# Swapping side chains on a nanobody designed against BetI

The target is the HTH-type transcriptional regulator BetI from Actinomycetes: MSTSNRYDGPVPEQRYHHGDLRRTLLEAARSSIEVDGVDALSLRQLARDAGVSHAAPGRHFRDKQALLDALAEDGFHRLTAALDEVTRGEVATSEEVRRRFDELAGGYVAFALAQPTLLTLMFGLKHAPDARAELIAAGHASMEVTMRVVDAAQRIGAIGPGDPQRIALTAFATFHGVATLASGGLLDGVPASDLVETASEIFWHGLQPTSP

The starting binder is a nanobody: QVQLVESGGGLVQAGGSLRLSCAASGLTYLILVMAWFRRAPGKEREFVAAIERFFEDTYYADSVKGRFTISRDHAKNTVSLQMNSLRPEDTAVYYCAALGEGDIAELKALEIDNYWGQGTRVTVSA

The site is mostly helical. From the binder's CDR2 loop, F54 and F55 nestle around target F111, while binder D57 forms a salt bridge with target R30. CDR1 lies against target G106 and A110, and CDR3 reaches the backbone of target A192 and S193.

Residues are numbered sequentially along each chain, not by an antibody scheme. All structures and outcomes here come from computation, not from laboratory measurement.

## R53K, F55Y, E101Q and K108A

What do two conservative CDR2 swaps and two charge removals in CDR3 do? Predicted binding is far weaker, and no reliable pose emerges. Binder F55 had fitted among target G75, F111 and L118, where an added hydroxyl may be hard to bury, though any of the swaps could contribute.

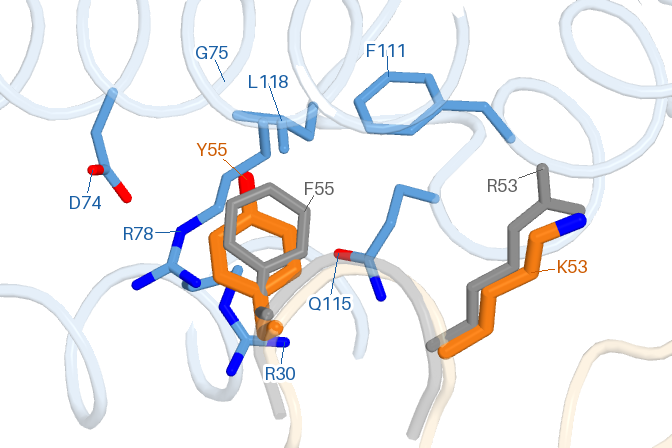
F55Y and R53K, with old side chains gray, new ones orange and target residues, including R78, F111 and L118, blue. In every panel, a dashed line is a polar contact in that particular model; the discussion ignores those that don't recur across predictions.

## L30M, D57S, A109I and L110S

How does the start respond to swaps in all three loops? It is predicted to bind worse, and its placement becomes uncertain. Binder L30 had touched target G106, and serine cannot replace the salt bridge from binder D57 to target R30. These seem likelier causes than the CDR3 swaps, at positions with little or no contact.

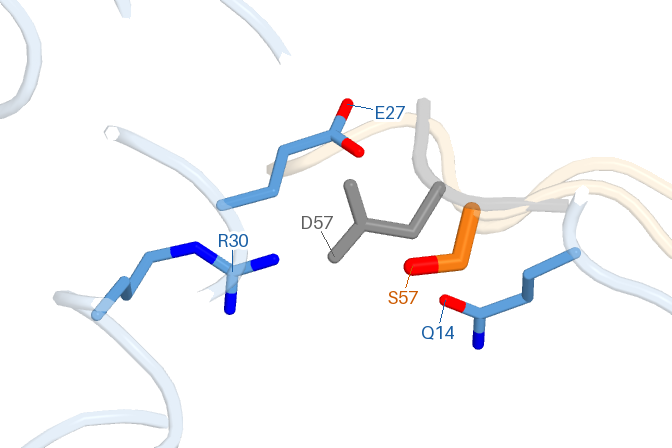
D57S with target Q14, E27 and R30.

## L110Y

Does a lone tyrosine swap in CDR3 matter? It is predicted to be neutral and is not kept. Neither side chain at binder position 110 holds a steady contact, and although the pose shifts, the small gains and losses elsewhere appear to cancel.

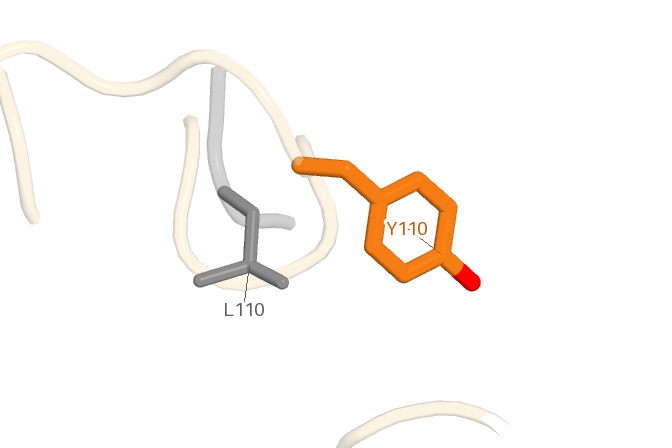
L110Y, with the old binder laid onto the new pose and no target residue close enough to draw.

## Y29F, F55I, D57E and N114D

What if four residues give way to chemical relatives? Predicted affinity is much lower, with no dependable pose. Isoleucine is hydrophobic but lacks the flat ring that binder F55 set against target R78 and F111, and a longer acid at binder position 57 may meet target R30 poorly. Their effects cannot be separated from the other two.

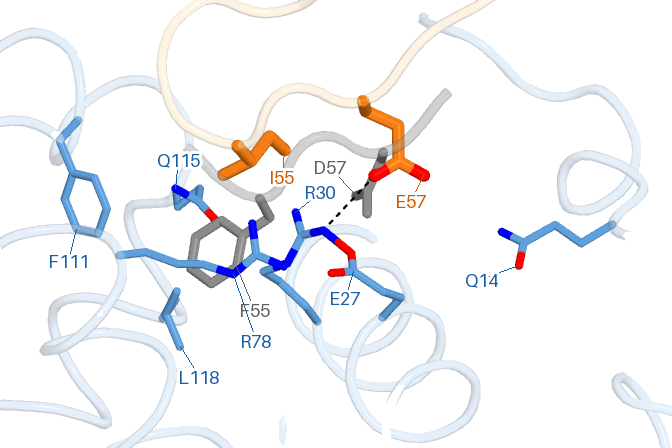
F55I and D57E near target E27, R30, R78 and F111.

## L32I

What comes of moving one methyl branch in CDR1? The variant is predicted to bind better. Binder L32 rested on target A110 alone, whereas isoleucine, in a shifted pose, covers both A110 and A114. These alanines lie one helical turn apart, forming a low, nonpolar patch that isoleucine's shape probably fits more closely. This becomes the best design so far.

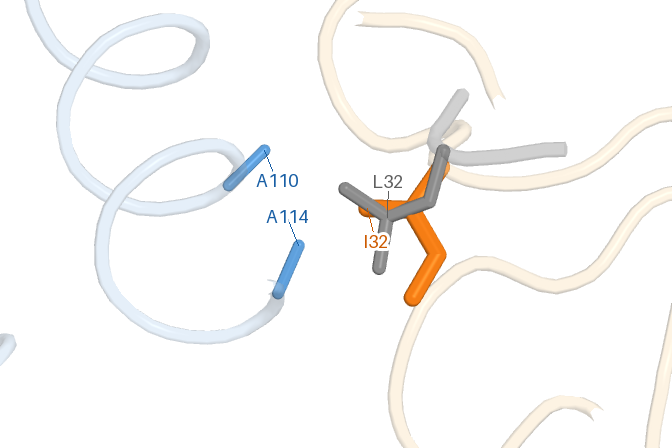
L32I with target A110 and A114.

## L30Y, F54Q, E101V and K108F

With I32 in place, how does removing one ring and adding two elsewhere fare? Predicted binding is much weaker, and the binder cannot be placed with confidence. Its F54 had covered target A82, A110, F111 and A114, a nonpolar surface that probably suits glutamine poorly. Valine also cannot make binder E101's hydrogen bond to the target A192 backbone.

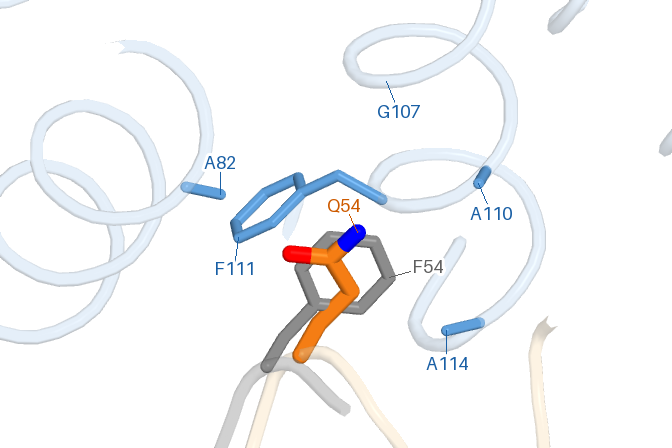
F54Q among target A82, A110, F111 and A114.

## Y29W, F54W, F55E and K108I

What about two tryptophans, an acid and an isoleucine? The set is predicted to be strongly deleterious, leaving no clear pose. Tryptophan may be too large for the space binder F54 filled, and F55E would bring a charge up against target F111 and L118, a cost the nearby arginines may not repay.

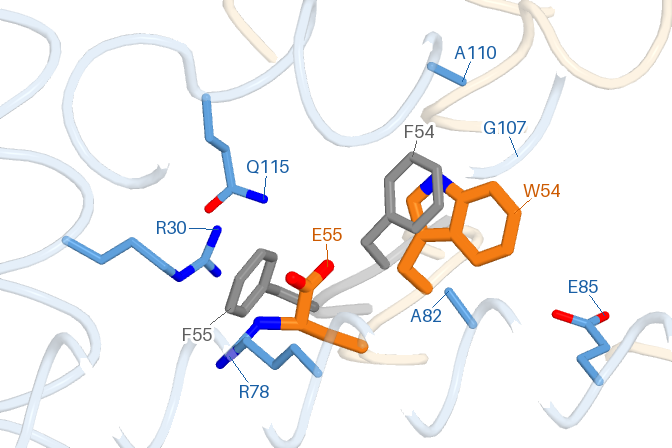
F54W and F55E near target R30, R78, A82 and A110.

## Y29S, G100L, D103T and N114L

What happens when a CDR1 ring goes and CDR3 becomes less polar? Predicted affinity is higher, and all four swaps are carried forward. In a shifted pose, binder S29 touches target E103 and G106 just as tyrosine did, so the ring seems dispensable. Binder L100 only grazes target L113, while binder T103 and L114 make no lasting contact. The contacts do not explain the gain.

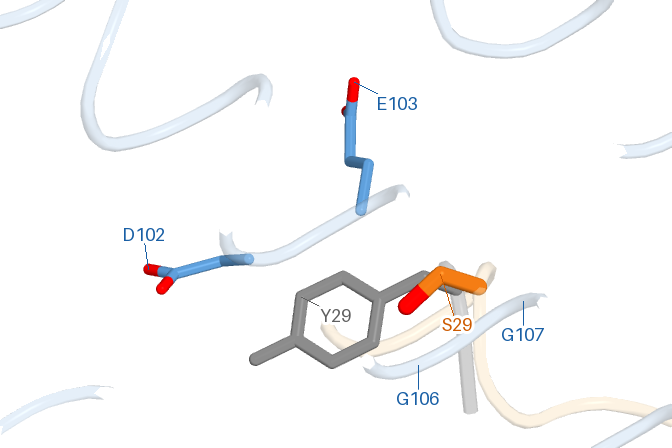
Y29S with target D102, E103, G106 and G107.

## S29R, F54S, F55E and D57E

How does a more polar CDR2 do alongside an arginine in CDR1? It is predicted to bind far worse than the best design so far, with no trustworthy pose. Both binder phenylalanines around target F111 are gone, and serine and glutamate presumably cannot replace their hydrophobic packing.

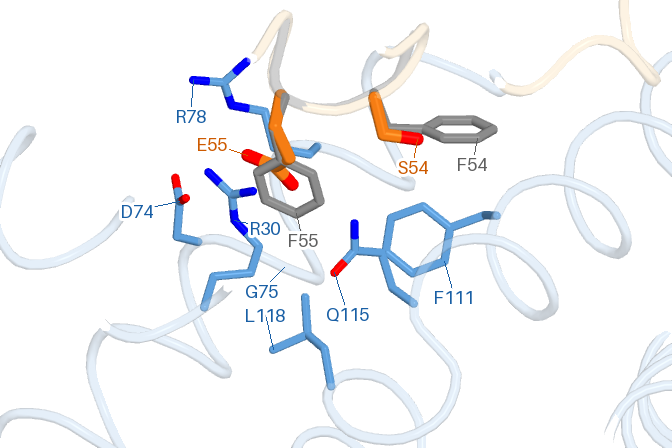
F55E and F54S laid onto the earlier design's pose, near target R30, R78, F111 and L118.

## I112V

Does trimming one carbon from CDR3 register? Predicted affinity is essentially unchanged, so isoleucine stays. Binder position 112 has no stable contact before or after, which fits the lack of effect.

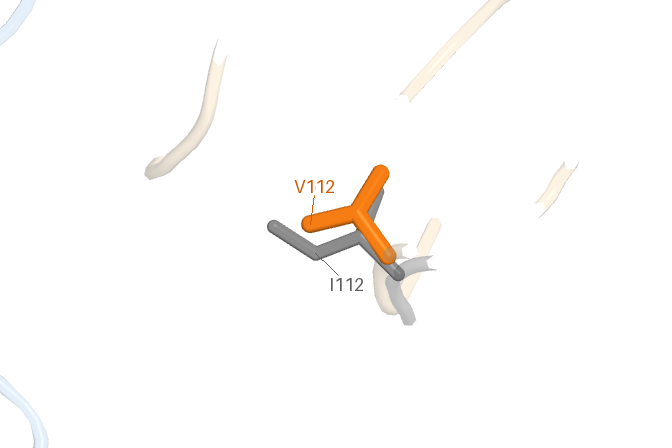
I112V, with no target residue near enough to draw.

## S29H, E52Y, F55Y and E101V

What follows from two tyrosines in CDR2 and a swap in each other loop? Predicted binding is far weaker, and the pose is unresolved. Binder E52 only brushed target A114 and Q115, so a ring there may crowd them. As in the first trial, F55Y comes with the loss of binder E101, which hydrogen-bonded to target A192, so neither can be blamed alone.

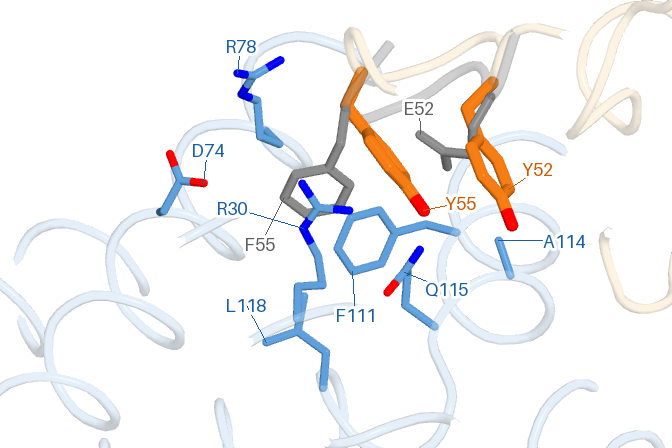
F55Y and E52Y laid onto the earlier design's pose, near target F111, A114 and Q115.

## I31R, F54L, F55N and D57Y

What if CDR2 carries a ring at 57 instead of 54 and 55, and CDR1 gains a charge? The variant is predicted to bind much worse and has no convincing pose. Leucine and asparagine offer less nonpolar surface to the patch around target F111, and tyrosine cannot form a salt bridge with target R30. Both losses plausibly contribute.

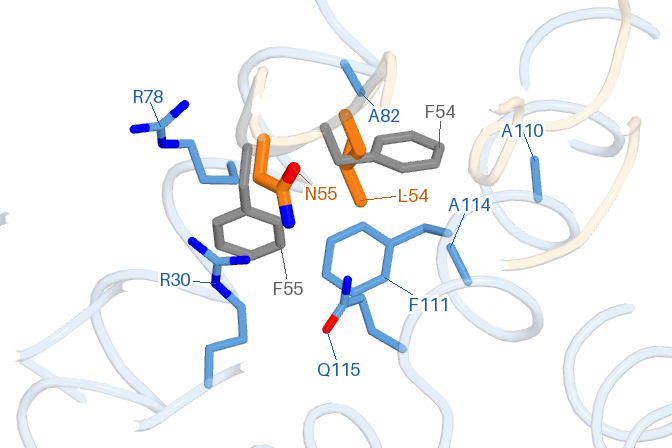
F55N and F54L laid onto the earlier design's pose, near target R78, A82, A110 and F111.

## E101Y

How does a ring compare with an acid in CDR3? This swap is predicted to be deleterious. Binder E101 touched target L113 and A192 and hydrogen-bonded to the A192 backbone. Tyrosine also reaches target V109, A110 and S193 but loses that bond, and as the pose shifts, binder H74 stops packing against target E85. A well-placed polar contact seems worth more here than broader coverage.

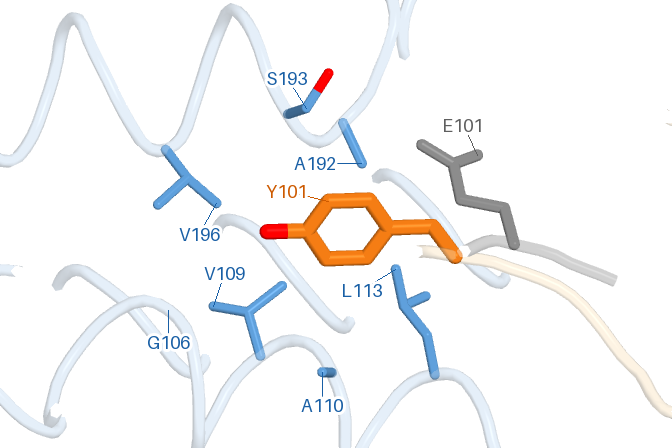
E101Y with target V109, A110, L113, A192 and S193.

## L27N, L30I, I31V and R53I

What is the effect of reshaping CDR1 and removing a CDR2 arginine? Predicted affinity is far lower. Binder position 30 keeps target G106 but loses S193, and binder positions 31 and 53 lose their faint contacts. The pose moves, giving binder S29 a hydrogen bond but costing binder E101 its bond to target A192. These lightly touching residues may help position their neighbors.

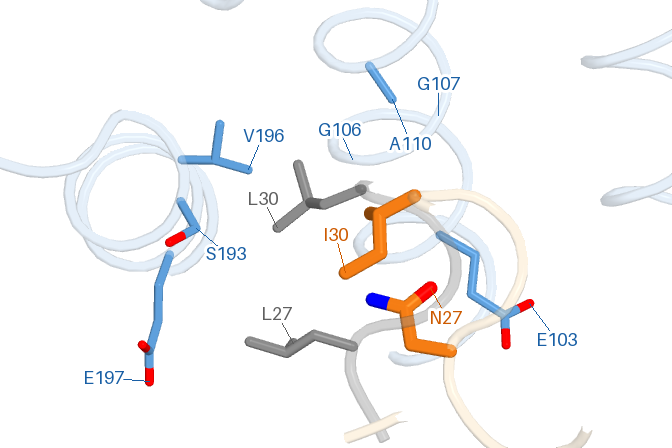
L30I and L27N near target E103, G106, S193 and E197.

## L27I, I31P, I32L and R53S

How does a different set in the same region, including a proline, fare? It is predicted to be highly deleterious, with no well-defined pose. I32L undoes the swap that reached target A114, and proline may distort the CDR1 backbone next door. Binder L27 and R53 made only glancing contacts, leaving their part unclear.

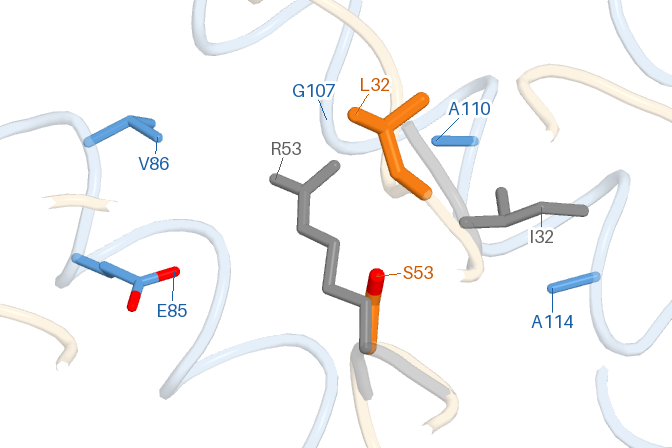
I32L and R53S laid onto the earlier design's pose, near target E85, A110 and A114.

## L100V, E101D, A105L and D113Y

What do two smaller and two larger side chains in CDR3 do? Predicted binding is stronger, and all four swaps join the best design so far. In a shifted pose, binder D101 leaves target L113 and settles against P191, A192 and S193. It trades the hydrogen bond to A192 for bonds to both the backbone and side chain of S193, suggesting that the shorter acid suits this spot.

Binder L105 now reaches target E34, and binder L27 leans on target D102 and E103. Binder V100 and Y113 make little or no contact, but no single swap can take the credit.

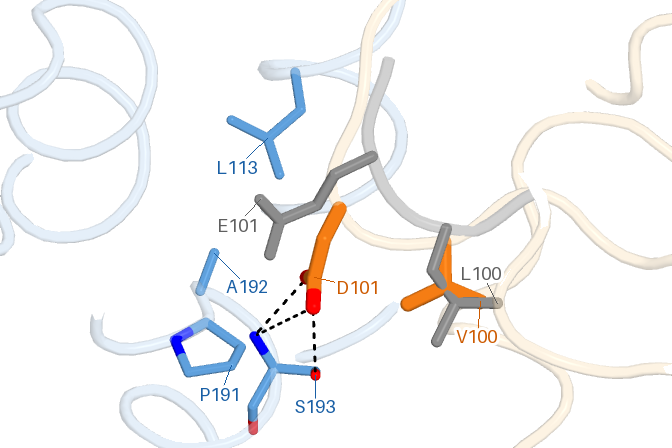
E101D and L100V with target L113, P191, A192 and S193.

## K108W

Does a bulky ring in place of a CDR3 lysine change anything? Predicted binding is about the same, and lysine stays. Binder K108 lay against target P10, while tryptophan finds no steady partner. CDR3 also loses packing against target Q115 and E34, perhaps offset by new hydrogen bonding between binder S29 and target E103.

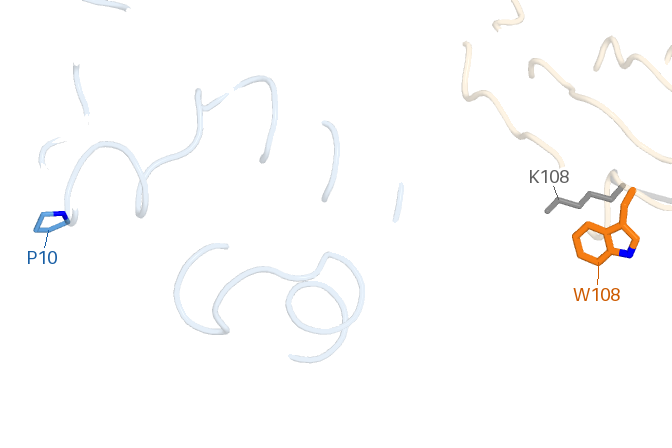
K108W with target P10.

## The resulting design

The best design overall is: QVQLVESGGGLVQAGGSLRLSCAASGLTSLIIVMAWFRRAPGKEREFVAAIERFFEDTYYADSVKGRFTISRDHAKNTVSLQMNSLRPEDTAVYYCAALVDGTILELKALEIYLYWGQGTRVTVSA

It carries Y29S, L32I, G100V, E101D, D103T, A105L, D113Y and N114L. It is predicted to bind far better than the start, with a confidently modelled interface.

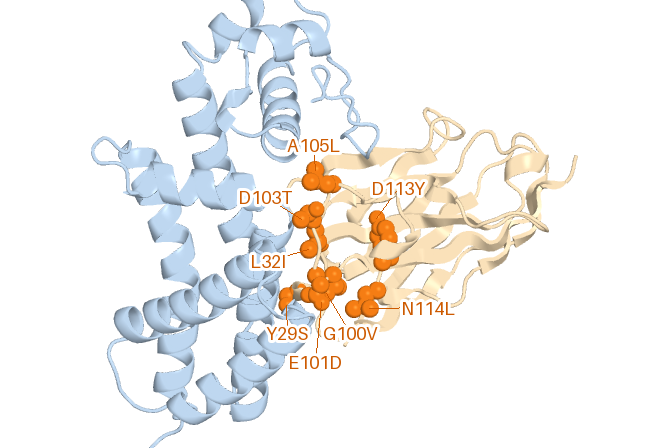
The whole final complex, with the target pale blue, the binder pale orange and side chains that differ from the start as orange spheres.

## What BetI wants from a binder

The predictions favor a hydrophobic center, with binder F54 and F55 around target F111 and binder I32 over target A110 and A114. Of the improving swaps, only L32I is tested alone.

Polar contacts surround this center. Binder D57 pairs with target R30, and binder R53, R72 and H74 converge on target E85. At binder position 101, the predictions favor an acid that hydrogen-bonds near target A192 and S193, with aspartate in the best combination. A small serine suffices at binder position 29, and leucines at 27, 30 and 105 add packing. Binder positions 108, 110 and 112 each tolerate the single swap tried.

The predictions argue against tyrosine at binder position 101, wholesale changes to CDR1, and replacing binder R53, F54, F55 or D57. Apart from E101Y, those warnings rest on grouped swaps, but every set that disturbs either phenylalanine is predicted to bind far worse, even when the replacement is another ring.